# Minibinder variants against a MarR family transcriptional regulator

The target is a bacterial DNA-binding transcriptional regulator of the MarR family.

Target sequence: MPDDPDLGALLAALFPRLIAMEEPILAAAGLSMWEYTIATELAAAEALSQVELSRRTRRDPTRLGKHLDELESRGLVSRERSADQRQRTVRLTRAGDKAYATAKRRIRAAEDELLAAELSAADVRRLRQLLTRLTRSSGSRKLGGAHPRDR

Starting minibinder: MKGFVKRMYKRLKEEDPQSAAFFEYLAKKALPSGSRESRQQIISIGRALARFNDIPEEEFEELLRA

Modelled complex:
């Protein structure tokens, strides 16, 4: 690592460690990384159309459909046609909510353990606070999230 | 190492174009140094993205070795 790495280089060094830590936790919960990503968006919203879910996850609609088929076959999500019959709305079932919440708690605990090797609890809280501020303004802006067509 | 980057990019693009773009960007920043650390970082990032996209470890190892 260079003596004064750019932020991107620091994040690139950290990213593989987070994925390696999360993967076995998710595997034990029976969730792929993409399934967990989908569950995260559904947990944050009561229900989403498949179009909106594709937009939020940035997952190709065909592949998203396959993930949803798998999750639905396992009783973790449900899909219903919308009131206008043109779209399906997706939501976590009670079982899906439980699986997600359990996975999230275990991932958070593992993150804290990983970070504790180098950081105090106060530093971890501050790091999360700072990252939350940085990602909130550029992340899922509903109005300012003008889609790729504005890019 | 350049071969691995090309093969891995191509494979990621099949699963998730955004993962592929991310990998390519980071590999381009690391490749010119040629150091052991940079090579290990490229491999680590590639493995993480493969895991994220449900690419089996065996397939990843084939991409790495070829």
């Amino acid at each position: 690592m260079p003596d004064d790495p750019d932020l991107g280089a620091l994040l690139a060094a950290l990213f593989p460690r987070l994925i390696a830590m999360e993967e076995p936790i998710l595997a034990a919960a029976g969730l792929s990384m993409w399934e967990y990503t989908i569950a995260t968006e559904l947990a944050a919203a009561e229900a989403l159309s498949q179009v909106e879910l594709s937009r939020r996850t940035r997952r190709d609609p065909t592949r998203l459909g396959k993930h949803l088929d798998e999750l639905e076959s396992r009783g973790l999500v449900s899909r219903e046609r919308s009131a206008d019959q043109r779209q399906r709305t997706v939501r976590l079932t009670r079982a899906g909510d439980k699986a997600y919440a359990t996975a999230k708690r275990r991932i958070r605990a593992a993150e804290d353990e990983l970070l504790a090797a180098e950081l105090s609890a106060a530093d971890v809280r501050r790091l999360r606070q700072l990252l939350t501020r940085l990602t909130r303004s550029s992340g899922s802006r509903k109005l300012g999230g003008a889609h790729p067509r504005d890019r | 190492m350049k071969g691995f980057v090309k093969r891995m990019y191509k494979r990621l693009k099949e699963e998730d174009p955004q993962s592929a773009a991310f990998f390519e960007y980071l590999a381009k920043k690391a490749l010119p140094s040629g150091s052991r650390e940079s090579r290990q970082q490229i491999i680590s990032i590639g493995r993480a993205l493969a895991r994220f996209n449900d690419i089996p470890e065996e397939e990843f190892e084939e991409l790495l070795r070829a």

Every structure and binding outcome here is computed, not measured.

## 1. S44R and A48F

With S44R and A48F, the design likely ranks below the starting binder, which remains the running best. Both edits sit on helix 3, where S44 lies against target P16 and A48 nestles among target F15, P16 and I19. The model cannot place the variant reliably. A phenyl ring may be too big for the space around that methyl, though the arginine could also be responsible.

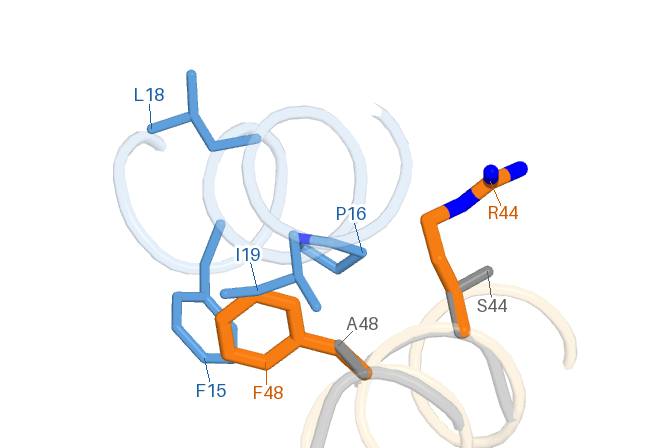
A48F and S44R laid onto the earlier pose near target F15, P16, L18 and I19, with old side chains gray, new ones orange and target residues blue. Here and below, any dashes link polar atoms that lie close in one sampled model; the description keeps to bonds found in a majority of the models.

## 2. E37L and A48G

Introduce E37L and A48G, and predicted binding declines. E37, on helix 3, has no consistent target contact to lose, whereas glycine removes the methyl facing target F15, P16 and I19. Again no dependable pose emerges. I suspect the glycine, which both gives up packing and tends to loosen a helix.

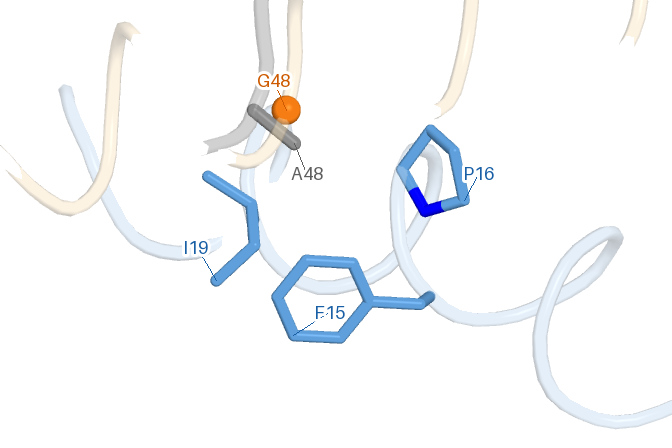
A48G beside target F15, P16 and I19.

## 3. S44D and R51K

By the model's reckoning, the S44D and R51K variant binds more strongly than the running best. D44 stays against target P16. K51 keeps the arginine's packing with target I19 and E23 and adds a salt bridge to E23. Elsewhere, binder D16 meets target W34, and binder Q18 hydrogen-bonds to the backbone of target T57. The new charge pair is a plausible contributor, although neither edit is tested alone. Both carry forward.

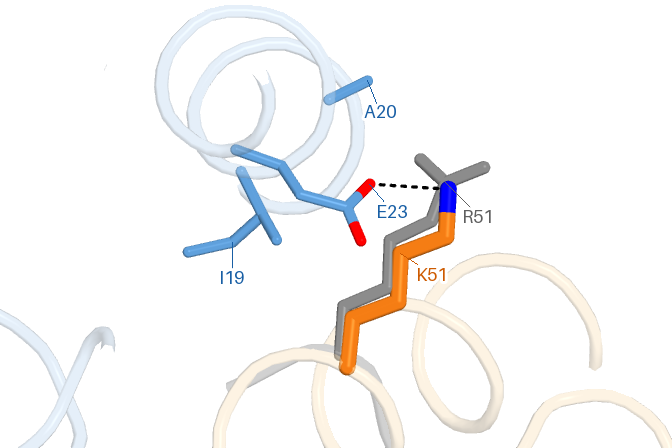
R51K beside target I19, A20 and E23.

## 4. F22I and L49M

With F22I and L49M, the binder is expected to fall behind the running best. F22 on helix 2 and L49 on helix 3 both lean on target F15. Methionine preserves its contact, but isoleucine finds no lasting partner, and binder Q18 loses its hydrogen bonds to the backbone of target T57 and R58. The shorter, branched side chain probably cannot reach as far as the ring.

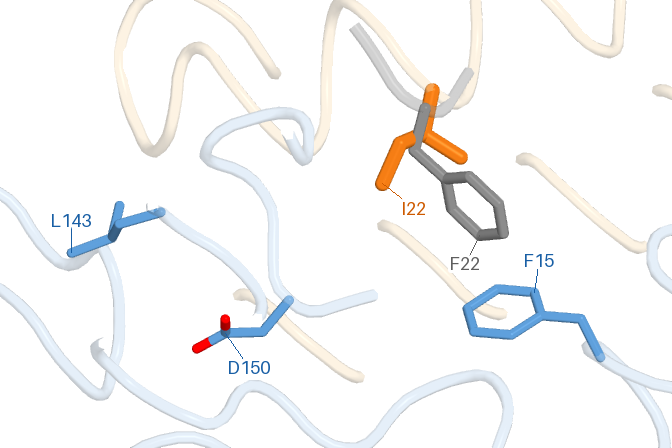
F22I with target F15, L143 and D150.

## 5. E15M and A30I

Make E15M and A30I, and you get a steep drop in predicted binding. E15, on helix 1, forms salt bridges and backbone hydrogen bonds with target R59 and R63, while A30, on helix 2, makes no persistent contact. The variant has no trustworthy pose, but removing the acid from between those arginines seems the likelier cause.

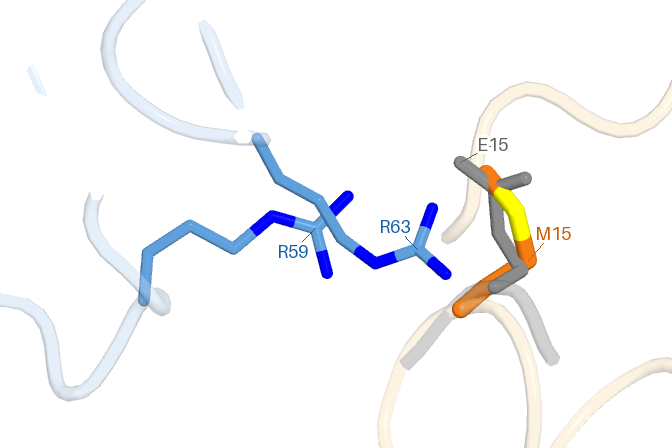
E15M beside target R59 and R63.

## 6. A30W and D44L

The model rates the A30W and D44L variant a weaker binder than the running best. W30 reaches target A12, which alanine did not, and L44 takes over the contact with target P16. The binder shifts, bringing its I45 onto target P16 but breaking the backbone hydrogen bonds from E15 to target R63 and from Q18 to target T57. The extra packing apparently does not repay the polar contacts lost.

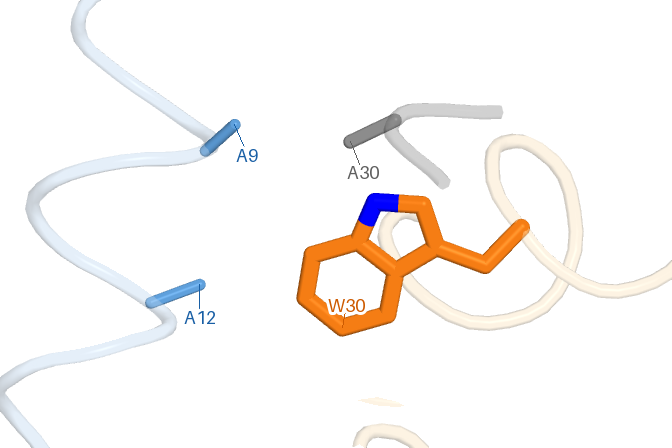
A30W near target A9 and A12, with the old binder laid onto the new pose.

## 7. E14W and D44M

With E14W and D44M, the design likely ranks above the running best. On helix 1, W14 retains the glutamate's backbone hydrogen bond to target R63 and now also rests against that arginine. An indole is a good partner for a guanidinium group, which may explain the gain. M44 lies on target P16 as aspartate did, and its share cannot be separated out. Both edits are kept.

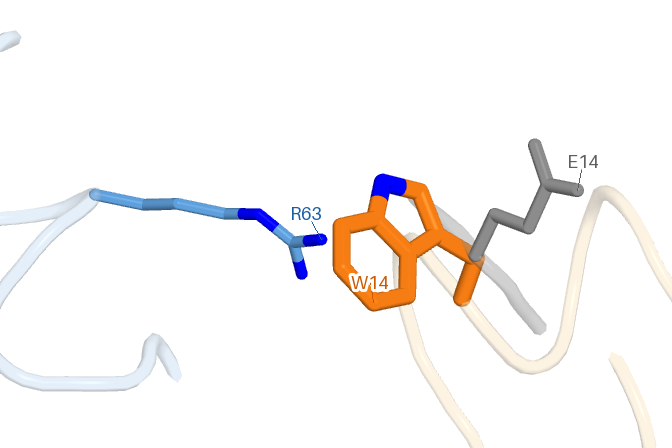
E14W beside target R63.

## 8. E15Q and D54I

Introduce E15Q and D54I, and computed binding falls sharply. In the running best, E15 has a salt bridge and a backbone hydrogen bond with target R59. The binder's loop residue D54 sits against target S32, M33 and W34, hydrogen-bonding to the serine and to the backbone of the other two. Glutamine lacks the charge and isoleucine lacks any side-chain acceptor, so either edit could explain why the model no longer settles on a pose.

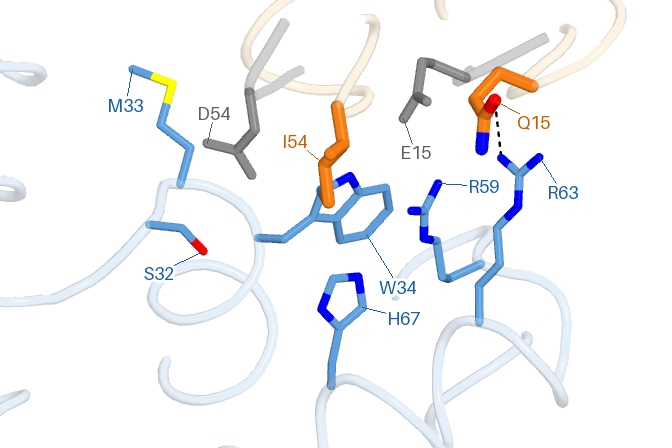
D54I and E15Q with target S32, M33, W34, R59, R63 and H67.

## 9. W14D and N53W

By the model's estimate, the W14D and N53W variant is a far weaker binder than the running best. D14 only grazes target R63, despite its complementary charge, giving up the tryptophan's packing and backbone hydrogen bond. On helix 3, N53 just brushes target W34, whereas W53 presses against target W34 and R59.

The pose moves. Binder E15 loses its backbone hydrogen bond to target R59, binder D16 leaves target W34, and binder R11 comes close to the like-charged target R63. The bulk at 53 may be levering the binder aside just as position 14 loses its hold.

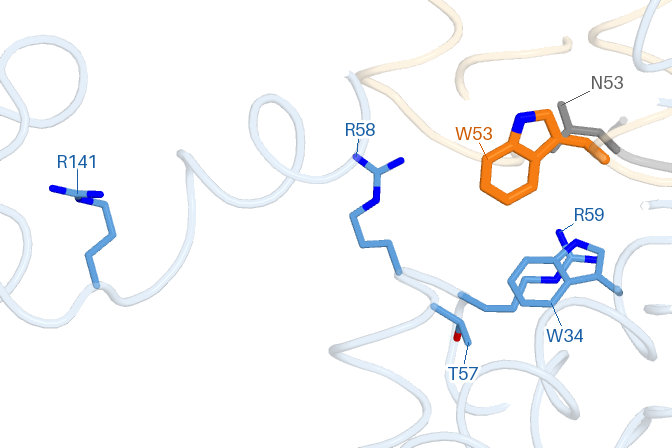
N53W with target W34, T57, R58, R59 and R141.

## 10. L26V, M44D and I45V

With L26V, M44D and I45V, the binder is predicted to outrank the running best. On helix 2, V26 retains only a trace of leucine's contact with target A12. On helix 3, D44 still meets target P16, and V45 keeps isoleucine's contacts with target A12 and P16. The gains are nearby: binder F22 reaches target A12, and binder Y25 reaches target G8. Smaller side chains may let helix 2 settle closer to this flat stretch of target helix. All three edits carry forward.

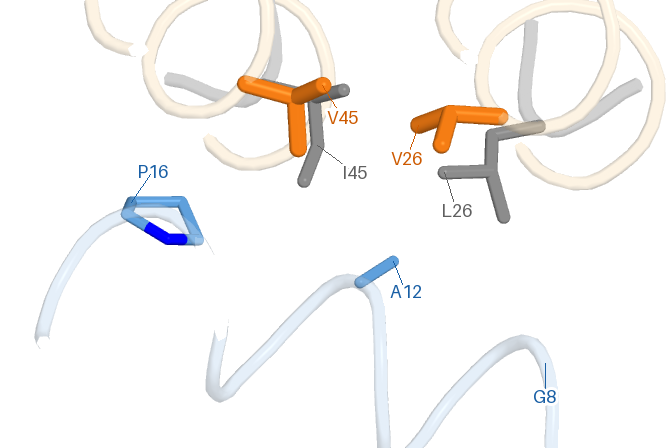
I45V and L26V with target G8, A12 and P16.

## 11. E15D, E37V and N53D

Put in E15D, E37V and N53D, and the result is a large loss of predicted binding. D15 keeps the salt bridge to target R63 and the backbone hydrogen bond to target R59, but loses the R59 salt bridge, perhaps because it is a methylene shorter. V37 drops a glancing contact with target M1, and D53 hydrogen-bonds to target W34 as asparagine does. Binder K29 also loses its salt bridge to target D6. The missing charge pairs may matter, but no single edit can be blamed.

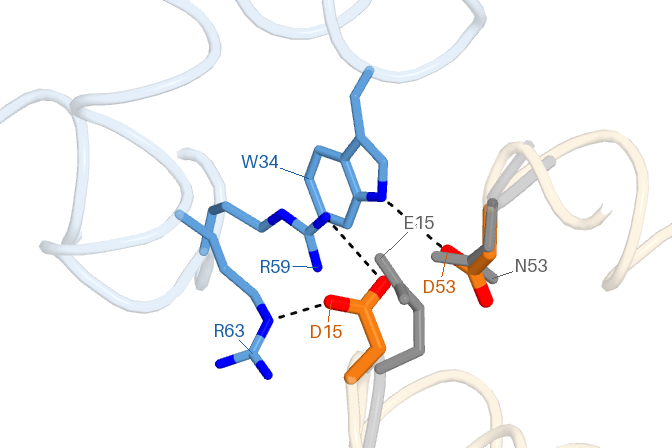
E15D and N53D with target W34, R59 and R63.

## 12. A30Y, D44E and A66E

The model judges the A30Y, D44E and A66E variant about as good a binder as the running best, which stays in place. Y30 skims target A9 and A12, E44 maintains the contact with target P16, and the binder's last residue makes no regular contact in either form. Binder K29 now touches target A9, and binder Q41 hydrogen-bonds to the backbone of target A12. The contacts do not explain why these additions bring no net gain.

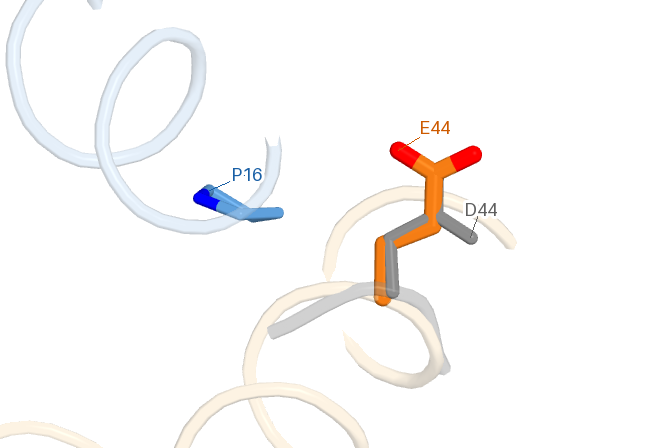
D44E beside target P16.

## 13. E15Y and E37A

With E15Y and E37A, the design likely ranks below the running best. Tyrosine lies against target R63 but forfeits the salt bridges to target R59 and R63, along with the backbone hydrogen bond to R59. A37 loses only the faint touch on target M1. At binder position 15, a ring seems an incomplete substitute for a charge.

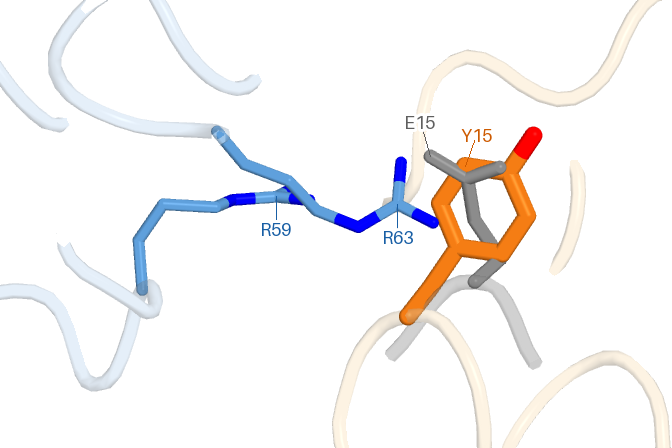
E15Y beside target R59 and R63.

## 14. D44W and V45L

Introduce D44W and V45L, and modelled binding weakens. W44 remains on target P16, while L45 exchanges valine's contacts with target A12 and P16 for target F15. Valine and isoleucine both reach the former pair, so a beta-branched shape may fit best, though the bulky tryptophan next door could equally be the problem.

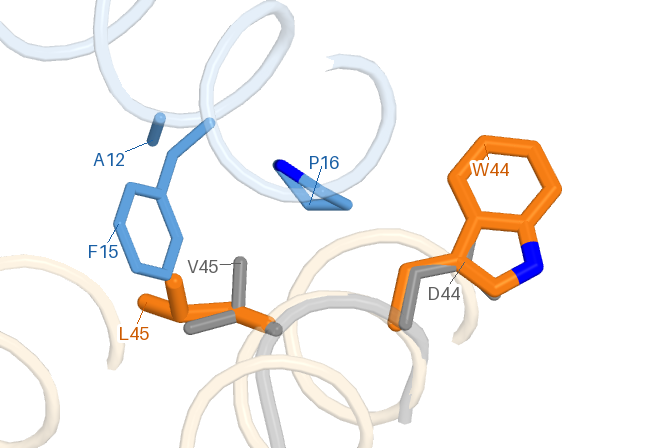
V45L and D44W with target A12, F15 and P16.

## 15. E15L, D16T and A48L

By the model's reckoning, the E15L, D16T and A48L variant binds far more weakly than the running best. The edits remove the acid paired with target R59 and R63, alter the loop residue resting on target W34, and enlarge the side chain facing target F15, P16 and I19. The variant's placement is too uncertain to read, but lost charge and crowding could both contribute.

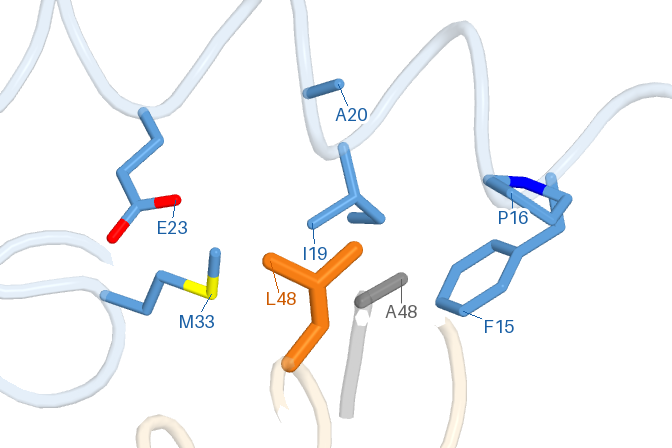
A48L with target F15, P16, I19, A20, E23 and M33.

## 16. Q18M and K29G

With Q18M and K29G, the binder is expected to rank far below the running best. These residues tie down opposite ends of helix 2: Q18 lies along target R58 and hydrogen-bonds to the backbone of target T57 and R58, while K29 pairs with target D6. Methionine cannot donate those hydrogen bonds, and glycine removes the charge and may destabilize the helix. No convincing pose remains to tell the effects apart.

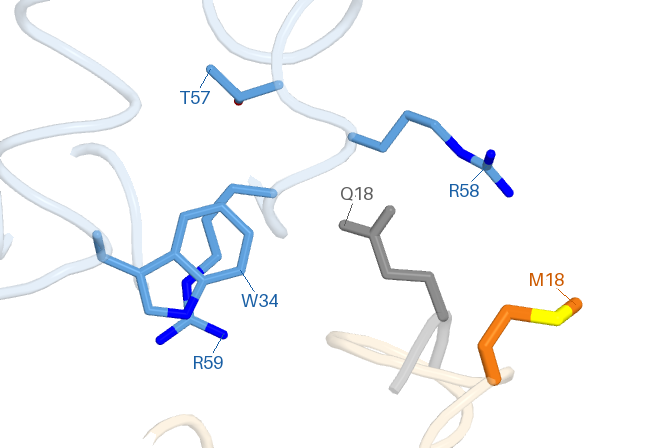
Q18M laid onto the earlier pose, with target W34, T57, R58 and R59.

## 17. E37A and A48S

Make E37A and A48S, and you get a decline in predicted binding. A37 again gives up the marginal contact with target M1, and S48 touches target F15, P16 and I19 just as alanine does. The contacts alone explain little; my guess is that a hydroxyl is costly to bury among these nonpolar neighbours.

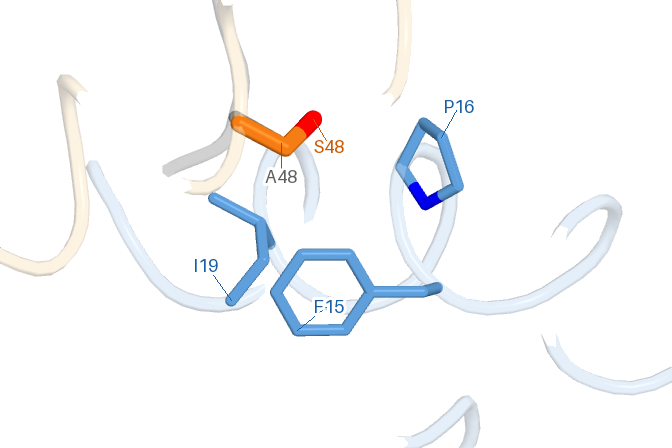
A48S beside target F15, P16 and I19.

## The final design

Design 10 is the overall best, predicted to bind far better than the start. It carries E14W, L26V, S44D, I45V and R51K.

Final sequence: MKGFVKRMYKRLKWEDPQSAAFFEYVAKKALPSGSRESRQQIIDVGRALAKFNDIPEEEFEELLRA

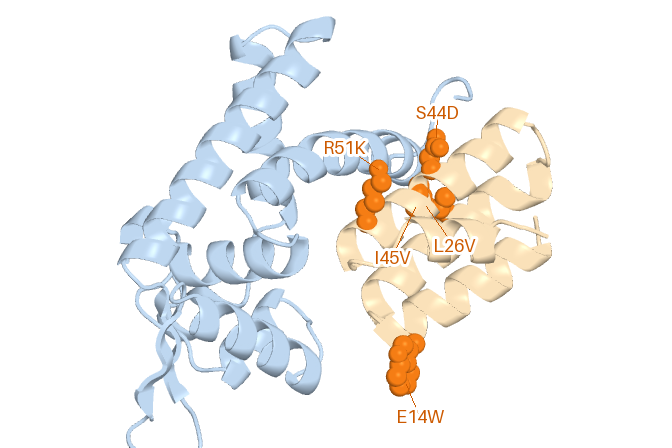
The final complex, with the target pale blue, the binder pale orange and side chains that differ from the start as orange spheres.

## What this target wants

Because the edits all come in groups, preferences at single positions are inferences. Along the target helix from G8 to I19, the predictions favor close nonpolar packing: alanine at binder position 48, compact valines at 26 and 45, and F22, Y25 and L49 around them. Every design replacing A48, whether with something larger, smaller or more polar, fares worse. Binder position 44 is more permissive, meeting target P16 with many different side chains.

Around that patch, the predictions favor well-matched polar groups. The clearest case is binder E15 against target R59 and R63: every design replacing it loses ground, even with aspartate. Binder lysines at 51 and 29 suit target E23 and D6, respectively, binder Q18 supplies an amide for the backbone of target T57 and R58, and tryptophan at 14 appears to suit target R63. Near target M33 and W34, the model favors keeping binder D16, F52 and N53, and possibly D54, whose contacts appear in an earlier running best.

The predictions argue against stripping those charges and hydrogen bonds, putting glycine in the interface helices, or adding bulk at binder positions 48 and 53. Large aromatics at position 30 add contacts, but neither design carrying one improves predicted binding.